The antibody Fv studied here covers a surface of small ubiquitin-related modifier made of β-strands and adjoining loops, where nonpolar side chains lie among acidic and basic ones.

Target sequence: MSTVSKRKRGEDSKETSMNHPNHVNLKVKGLDGTEVCYRVKRNLPLGQLLNTYCERQSLEFKTVAFLLNGKRIKERHTPAQLHMEDGDEIDAMLHQGGGGPEV

Starting design: VH: EVQLAESGGGLVQPGGSLRLSCAASGFTLSSYLMHWVRQVTGNGLEWVSTILLGGKIYYSDSVKGRFTVSRENAKNALFLQINGLRAGDTAVYYCARGGVKLLVISDLWGRGTLVTVSS VL: DIQMTQSPSSLSASLGDRVTITCRASQTIDSYLNWYQQKPGKAPKLLIYGASTLQIGVPSRFSGSGSGTDFTLTISSLQPEDFATYYCQQTEGGPATTFGQGTRLEIK

The predicted pose of the binder on its target:
């Protein structure tokens, strides 16, 4: 799978604000309040989005939990499977394997 | 000296409301993820809600739309407004301290406050 | 939801016994599994996190093992203060955590 949501903005869309039925616009929100927006295909796994976010933020992928409405999502999930809509927020959080008492 | 104390439980009729409080002492509550967890008498623990450091709140599906969490930093306290109460909401309600990051173990719990919903 | 099933629901044992309690997840949770001890009228007390790491202050007779879907809490030599109810908790699903139904450990 080669979908990279952020880098694909607008190249095949002349009306950059128009909803495309095969794509969804998503936000990834970090604990520091930063937001990064991505446009991804509904039927492709989120893995590239999630890994691209980690690379951009200089985070190790395995140290980050991504949440949709408080439920963890995984690389294999697609926006279609999760019933995601434009403007949906993915919360990015650091986690400790098993949740030990760390700061 | 580090502790959590819940209050506000009681007997209530179906459809009624209560406001539960969780007072923290010995630490700054807003520096931690905080949870509400409930326990049916003699049985299971159920996650209810989590508030993040930035104030975003997650709810379990069983309480979403009926329960509201709030945090008052000046009081160093967490609150749970519980509305539309049903028999299935009868439980001891605990507040619990998480860490500063997601998936944190609850290493500090209050003693709990009992909510009884009776017909 | 990730469901957690504990076995057995209750267990009778004698002082000095080796006790094993199991917890099964409905899907892989890697090692995101905690164990709690709860005595009557008290809040749960954390014993083990990350499937196998002992919380500070927990006696070394407690140990945890497993990954994926099958997890075990072991008490190597049962002491009087160990009679309690034990719960597992998965944290892989994020704040939407779930607990096992509990295992009550009683004196024989």
């Amino acid at each position: 799978m080669s979908t990279v949501s952020k880098r694909k903005r607008g190249e095949d869309s002349k009306e950059t604000s128009m909803n495309h039925p095969n794509h969804v616009n998503l936000k990834v929100k970090g604990l520091d309040g930063t937001e990064v927006c991505y446009r991804v295909k509904r039927n492709l796994p989120l893995g590239q989005l999630l890994n691209t976010y980690c690379e951009r933020q200089s985070l190790e992928f395995k140290t980050v939990a991504f949440l949709l409405n408080g439920k963890r999502i995984k690389e294999r999930h697609t926006p279609a499977q999760l019933h995601m809509e434009d403007g949906d927020e993915i919360d990015a959080m650091l986690h400790q394997g098993g949740g030990g008492p760390e700061v | 000296e580090v502790q959590l104390a819940e209050s506000g439980g009681g007997l209530v009729q179906p459809g009624g409301s209560l406001r539960l409080s969780c007072a923290a002492s010995g630490f700054t509550l807003s520096s931690y993820l905080m949870h509400w967890v409930r326990q049916v008498t003699g049985n299971g623990l159920e996650w209810v809600s989590t508030i993040l450091l930035g104030g975003k709140i997650y709810y379990s599906d069983s309480v979403k739309g009926r329960f509201t969490v709030s945090r008052e930093n000046a009081k160093n306290a967490l609150f749970l407004q519980i509305n539309g109460l049903r028999a299935g909401d009868t439980a001891v309600y605990y507040c619990a301290r998480g860490g500063v990051k997601l998936l944190v173990i609850s290493d500090l719990w209050g003693r709990g406050t009992l909510v009884t919903v009776s017909s | 939801d990730i469901q957690m099933t504990q076995s057995p629901s209750s267990l009778s044992a004698s002082l000095g016994d080796r006790v094993t309690i199991t917890c099964r997840a409905s899907q892989t949770i890697d090692s995101y599994l905690n164990w709690y001890q709860q005595k009557p009228g008290k809040a749960p007390k954390l014993l083990i996190y990350g499937a196998s790491t002992l919380q500070i202050g927990v006696p070394s007779r407690f140990s945890g093992s497993g990954s994926g879907t099958d997890f075990t809490l072991t008490i190597s030599s049962l002491q009087p203060e160990d009679f309690a109810t034990y719960y597992c908790q998965q944290t892989e699903g994020g704040p939407a955590t779930t607990f096992g139904q509990g295992t009550r450990l009683e004196i024989k």

Antibody residues are labelled heavy or light and numbered sequentially along each chain; unlabelled residues belong to the target. All structures and outcomes are computed predictions, untested by experiment. Each candidate is built on and compared with the reference, the best design so far, initially the starting design.

The first candidate combines heavy Leu52Phe, light Gly50Lys and light Gln55Glu. Heavy Leu52 grazes Met93, light Gly50 grazes Gly97, and light Gln55 makes no lasting contact. Predicted affinity decreases. The variant cannot be placed reliably on the target, so contacts offer no explanation.

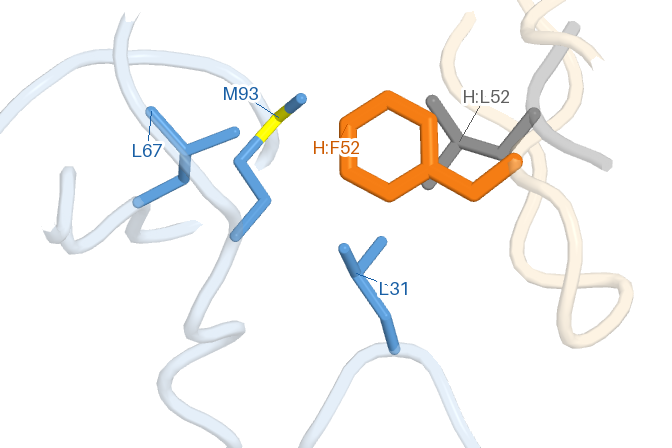
Heavy Leu52Phe, with the old side chain gray, the new one orange, and target Leu31, Leu67 and Met93 blue. Each close-up shows one of several predicted models, with close polar atoms joined by dashes; the text counts only contacts that most of the models share.

The next pairs heavy Tyr58Phe with light Glu92Tyr. Heavy Tyr58 rests against Leu67, Asn69 and Gly70 and hydrogen-bonds to Asp91, while light Glu92 forms salt bridges with Arg72 and Lys74. Modelled binding worsens sharply. No dependable structure emerges, but losing the acid beside these basic residues is a plausible cost.

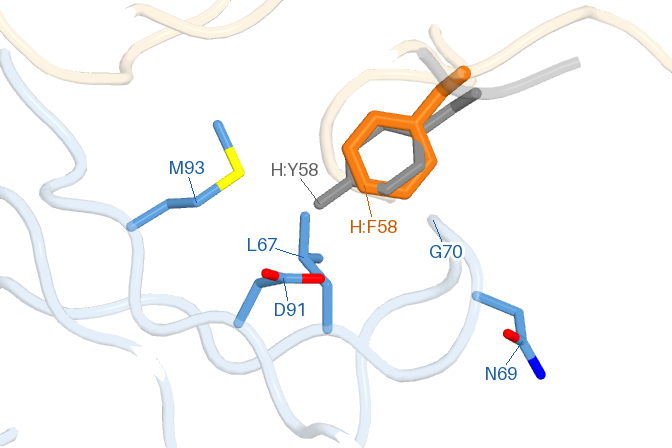
Heavy Tyr58Phe with target Leu67, Asn69, Gly70 and Asp91.

Heavy Leu52Asn and heavy Tyr58Arg revisit those CDR-H2 positions, alongside light Tyr32Gly and light Tyr49Lys. Light Tyr32 lies against His95, Gly97 and Gly98; light Tyr49 has no regular partner. The combination is predicted to be strongly affinity-lowering. Its contacts are uncertain, though it probably gives up considerable packing.

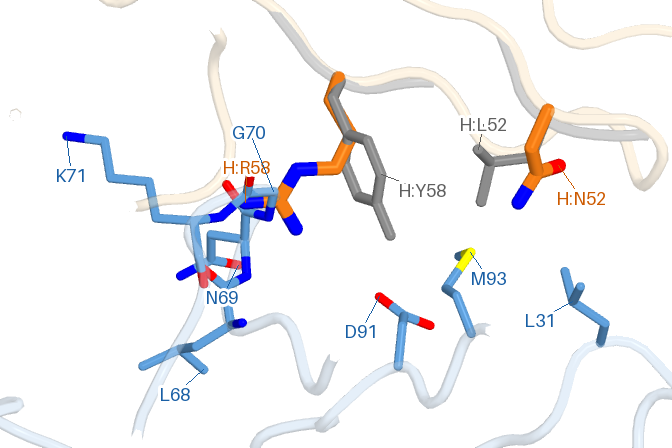
Heavy Tyr58Arg and heavy Leu52Asn, overlaid on the reference pose, with target Asn69, Gly70, Asp91 and Met93.

Light Pro95Leu alone replaces a CDR-L3 proline that sits against Leu67 and Gly70. Once it is made, the computed interaction is strengthened, and this candidate becomes the reference. Leucine keeps the packing and adds a main-chain hydrogen bond with Gly70, although heavy Tyr58 loses Leu67. The likely advantage is that leucine offers the backbone NH that proline lacks while remaining nonpolar.

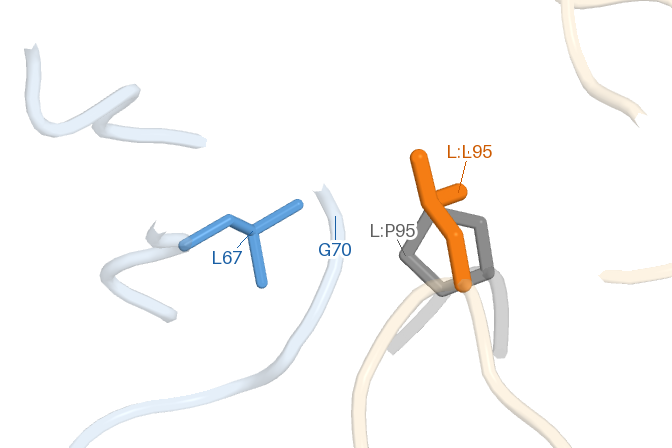
Light Pro95Leu with target Leu67 and Gly70.

Heavy Tyr58Phe returns with heavy Leu102Gln and light Ala96Ile. The tyrosine still contacts Asn69, Gly70 and Asp91; heavy Leu102 brushes Leu94, Gln96 and Pro101, and light Ala96 brushes Gly70. The antibody is predicted to bind more tightly, and all three substitutions are kept. Phenylalanine retains the loop packing without the Asp91 bond, and glutamine remains peripheral. Isoleucine reaches Lys71 and light Tyr49 meets Gly97, so added packing may account for the gain.

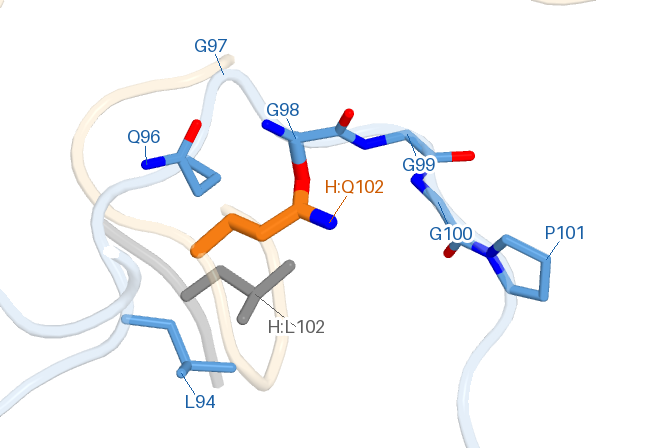
Heavy Leu102Gln with target Leu94, Gln96, Gly97 and Gly98.

Another candidate carries heavy Lys101Tyr, heavy Ile105Thr, light Glu92Asp and light Ile96His. Heavy Lys101 holds Leu94 through packing and a main-chain bond, and heavy Ile105 has no stable contact. Light Glu92 pairs with Arg72 and Lys74, and light Ile96 touches Lys71. Predicted affinity increases, giving a new reference.

In a shifted pose, heavy Tyr101 meets Thr63 and heavy Val100 settles against Leu31, Met93 and Leu94, while heavy Leu103 leaves His95 and light Tyr49 leaves Gly97. Light Asp92 keeps the Lys74 salt bridge and bonds to Arg72 through its backbone. Light His96 lies against Gly70 and Lys71 and hydrogen-bonds to the Asn69 backbone. A better fit to this loop may contribute, but no substitution can be credited alone.

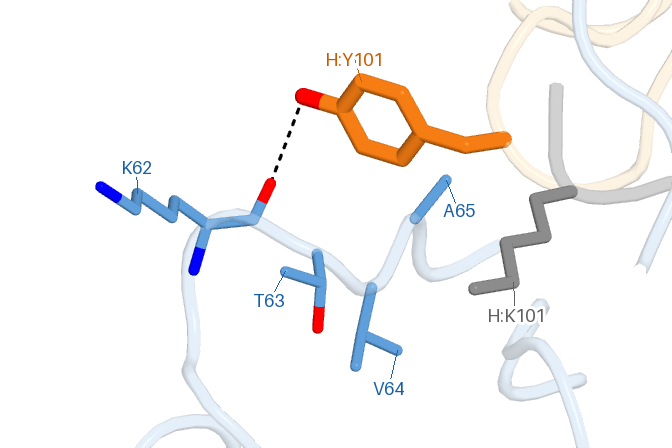
Heavy Lys101Tyr, with the earlier antibody overlaid on the new pose, beside target Lys62, Thr63 and Ala65.

Light Tyr49Val, light Thr91Pro and light Leu95Arg come next. Light Tyr49 now lacks a partner, the backbone of light Thr91 bonds to Arg72, and light Leu95 contacts Leu67 and Gly70. Predicted binding worsens greatly, and the complex is poorly defined. Proline may distort CDR-L3, and arginine brings charge to a nonpolar contact near basic residues.

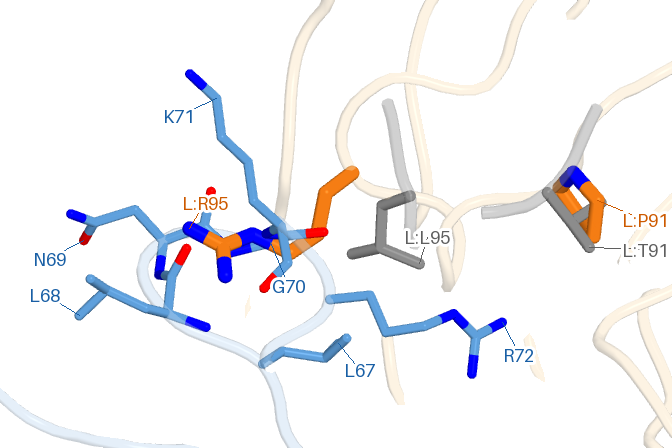
Light Leu95Arg and light Thr91Pro, overlaid on the reference pose, with target Leu67, Gly70, Lys71 and Arg72.

The following candidate makes heavy Tyr32Leu, heavy Phe58Lys, light Tyr32Asp and light His96Asn. Heavy Tyr32 touches Pro101, light Tyr32 touches Arg72, and the other two rings line the Asn69 to Lys71 loop. The set is classed as strongly affinity-lowering in the prediction. Lost ring packing is a reasonable guess, without a trustworthy structure to check it.

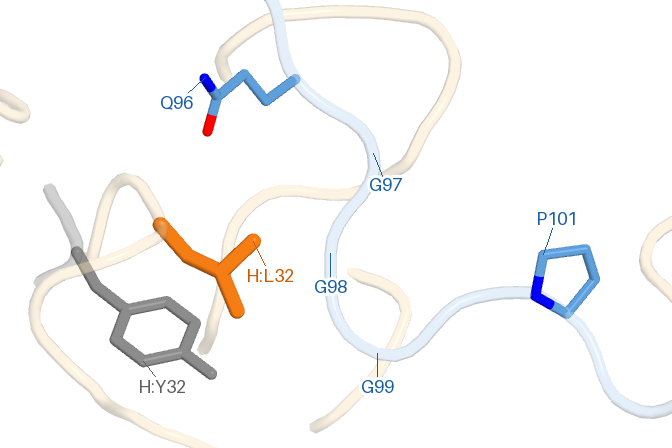
Heavy Tyr32Leu with target Gln96, Gly97, Gly98 and Pro101.

Heavy Phe58Pro, light Tyr49Phe and light Leu95Asn alter, respectively, the ring against Asn69 and Gly70, an unengaged framework residue, and the leucine against Leu67 and Gly70. The modelled interaction is severely undermined. Its geometry is unresolved, but proline could disturb CDR-H2, and asparagine is a poor substitute for nonpolar packing.

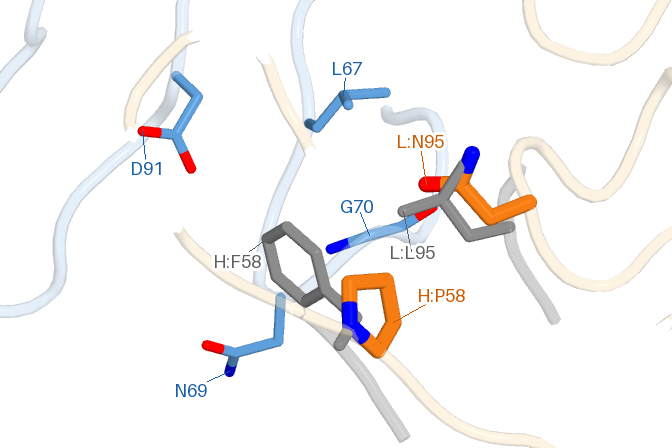
Light Leu95Asn and heavy Phe58Pro with target Leu67, Asn69, Gly70 and Asp91.

Heavy Gln102Leu is then paired with light Gly94Thr. The glutamine has no persistent contact, and the glycine skims Leu67, Gly70 and Arg72. The antibody is expected to bind much less tightly. Leucine finds no partner, threonine presses against Leu67 and Arg72, and light Tyr32 and light Asp92 gain polar contacts with Arg72. However, the pose shifts and heavy Val100 loses Leu31, Met93 and Leu94, which may outweigh those gains.

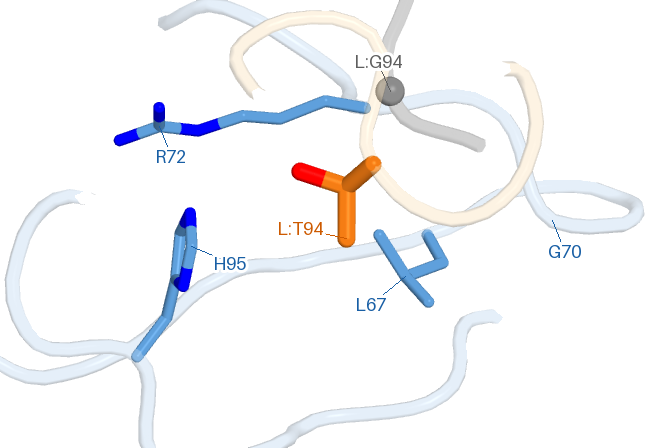
Light Gly94Thr with target Leu67, Gly70 and Arg72.

Light His96Thr changes only the histidine that bonds to Asn69 and rests against Gly70 and Lys71. Predicted affinity decreases steeply. Threonine merely grazes Gly70 and Lys71, the pose shifts, and light Asp92 loses its backbone bond to Arg72. Threonine is probably too short to supply the ring's combination of packing and hydrogen bonding.

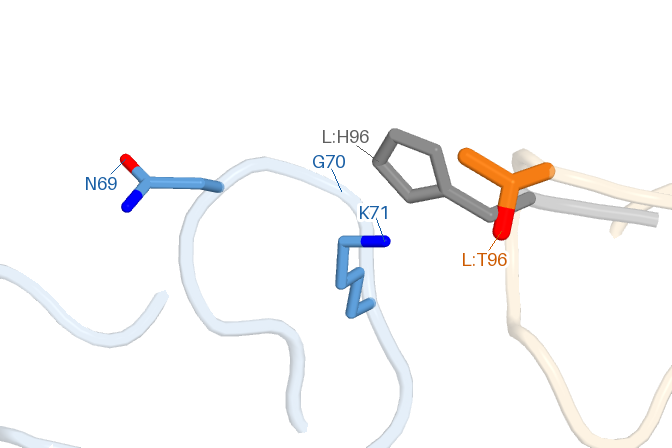
Light His96Thr with target Asn69, Gly70 and Lys71.

Heavy Gly99His, light Asp30Asn and light Thr91Ile follow. The glycine makes no regular contact, the aspartate pairs with Lys74, and the threonine's backbone bonds to Arg72. Computed binding worsens. Neither histidine nor asparagine engages the target, and isoleucine only brushes Arg72. A new main-chain bond between light Gly93 and Arg72 apparently cannot offset the lost salt bridge and hydrogen bond.

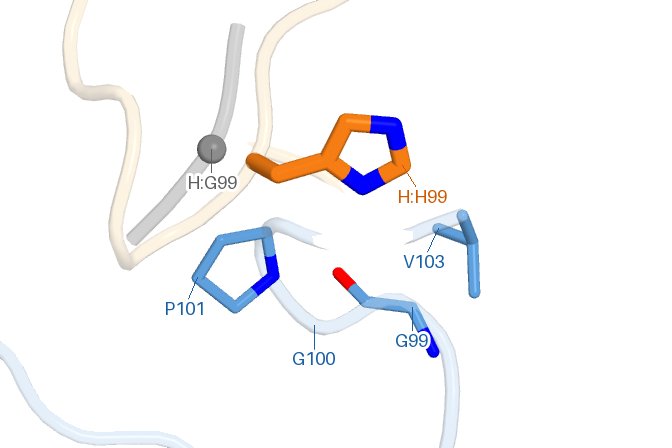
Heavy Gly99His with target Gly99, Gly100, Pro101 and Val103.

Within CDR-H3, heavy Tyr101Leu and heavy Leu103Tyr replace a tyrosine against Thr63 and a leucine against Ala65 and Met93. The pair is predicted to be affinity-enhancing and enters the reference. As the pose shifts, heavy Leu101 takes over Leu31, Met93 and Leu94 from heavy Val100 and also reaches His95. Heavy Gln102 bonds to the Lys62 backbone and, through its own backbone, to Arg72, while heavy Tyr103 has no lasting contact. Leucine plausibly suits this hydrophobic patch, although its effect is not isolated.

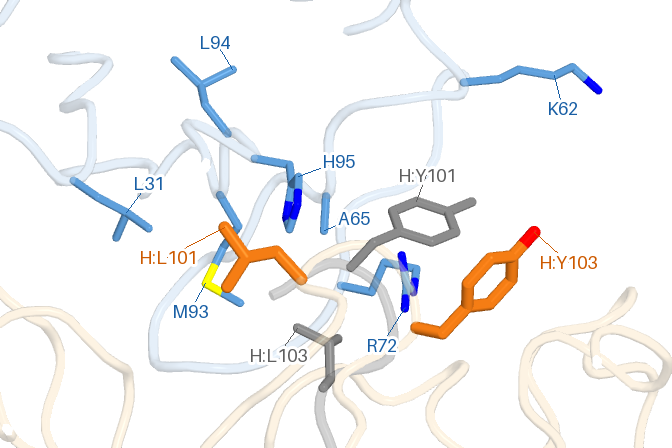
Heavy Tyr101Leu and heavy Leu103Tyr with target Leu31, Ala65, Met93, Leu94 and His95.

Heavy Leu33Glu replaces a CDR-H1 leucine lying against Met93. Once it is made, the predicted interaction is greatly weakened. Glutamate forms a salt bridge with Lys71, but the antibody adopts a different pose. A charge is probably unwelcome beside methionine, and the new ion pair seems poor compensation.

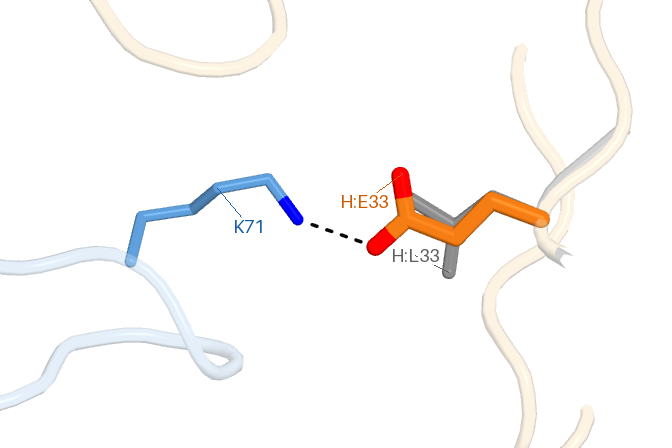
Heavy Leu33Glu, with the earlier antibody overlaid on the new pose, beside target Lys71.

Heavy Lys56Asn accompanies light Gly93Trp. The lysine forms salt bridges with Glu89 and Asp91, and the glycine lightly touches Gly70, Lys71 and Arg72. The modelled antibody binds less tightly. Asparagine hydrogen-bonds to Asp91 and tryptophan leans on Lys71, but these contacts probably do not replace the lost charge pairing.

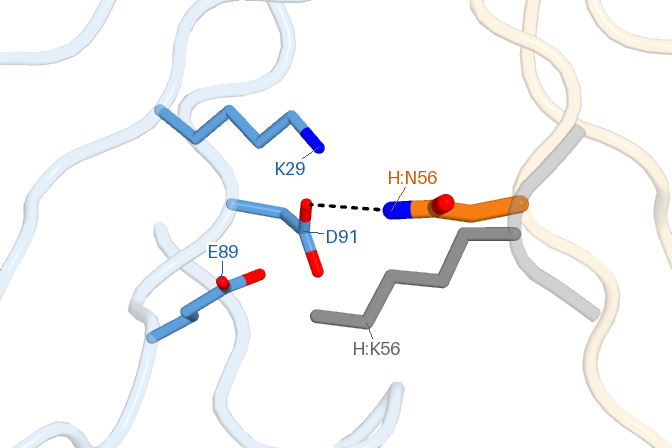
Heavy Lys56Asn with target Lys29, Glu89 and Asp91.

A further candidate combines heavy Val104Trp, light Thr91Asp, light Gly94Thr and light His96Tyr. Heavy Val104 grazes Arg72, light Thr91 bonds to it, light Gly94 skims Leu67, Gly70 and Arg72, and light His96 holds Asn69 through Lys71. Predicted affinity falls substantially. No reliable arrangement is found; the larger side chains may crowd the target loop.

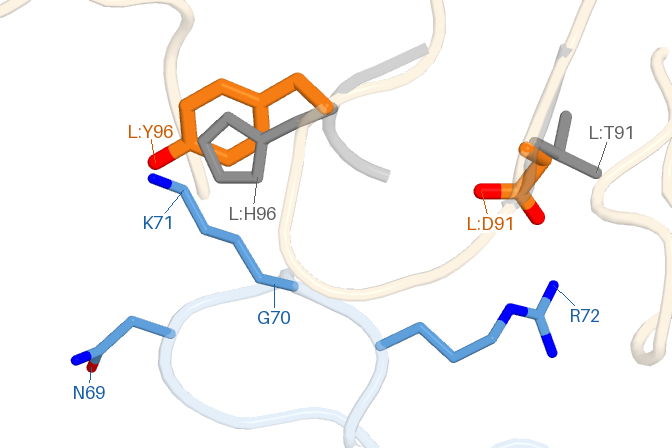
Light His96Tyr and light Thr91Asp, overlaid on the reference pose, with target Asn69, Gly70, Lys71 and Arg72.

The best design is therefore the reference completed by heavy Tyr101Leu and heavy Leu103Tyr. It is predicted to bind far better than the start, with a confidently modelled interface. Relative to the start, its heavy chain carries Tyr58Phe, Lys101Leu, Leu102Gln, Leu103Tyr and Ile105Thr, and its light chain carries Glu92Asp, Pro95Leu and Ala96His.

Final design: VH: EVQLAESGGGLVQPGGSLRLSCAASGFTLSSYLMHWVRQVTGNGLEWVSTILLGGKIFYSDSVKGRFTVSRENAKNALFLQINGLRAGDTAVYYCARGGVLQYVTSDLWGRGTLVTVSS VL: DIQMTQSPSSLSASLGDRVTITCRASQTIDSYLNWYQQKPGKAPKLLIYGASTLQIGVPSRFSGSGSGTDFTLTISSLQPEDFATYYCQQTDGGLHTTFGQGTRLEIK

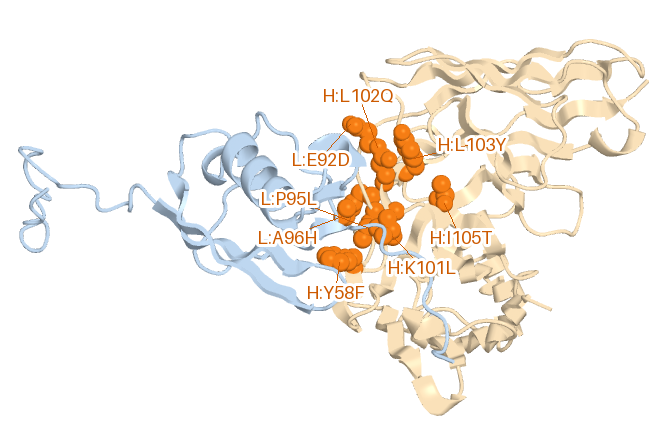
The final complex, with the target pale blue, the antibody pale orange, and side chains that differ from the start as orange spheres.

The predictions favor a close fit from Leu67 to Arg72, with nonpolar leucine at light 95, a hydrogen-bonding histidine at light 96, an aromatic ring at heavy 58, and backbone bonds from light 91 and light 92. Over Leu31, Met93 and Leu94 they favor aliphatic side chains, notably leucines at heavy 33 and heavy 101. They also favor matching charges, with heavy Lys56 facing Glu89 and Asp91, and acids at light 30 and light 92 facing Lys74. Single substitutions support the choices at light 95, light 96 and heavy 33; the rest are inferred from contacts and combined changes. The predictions disfavor charge at the nonpolar contacts, neutralized salt bridges and a short side chain at light 96, and, more tentatively, new prolines in the contacting loops or added bulk at the CDR-L3 glycines.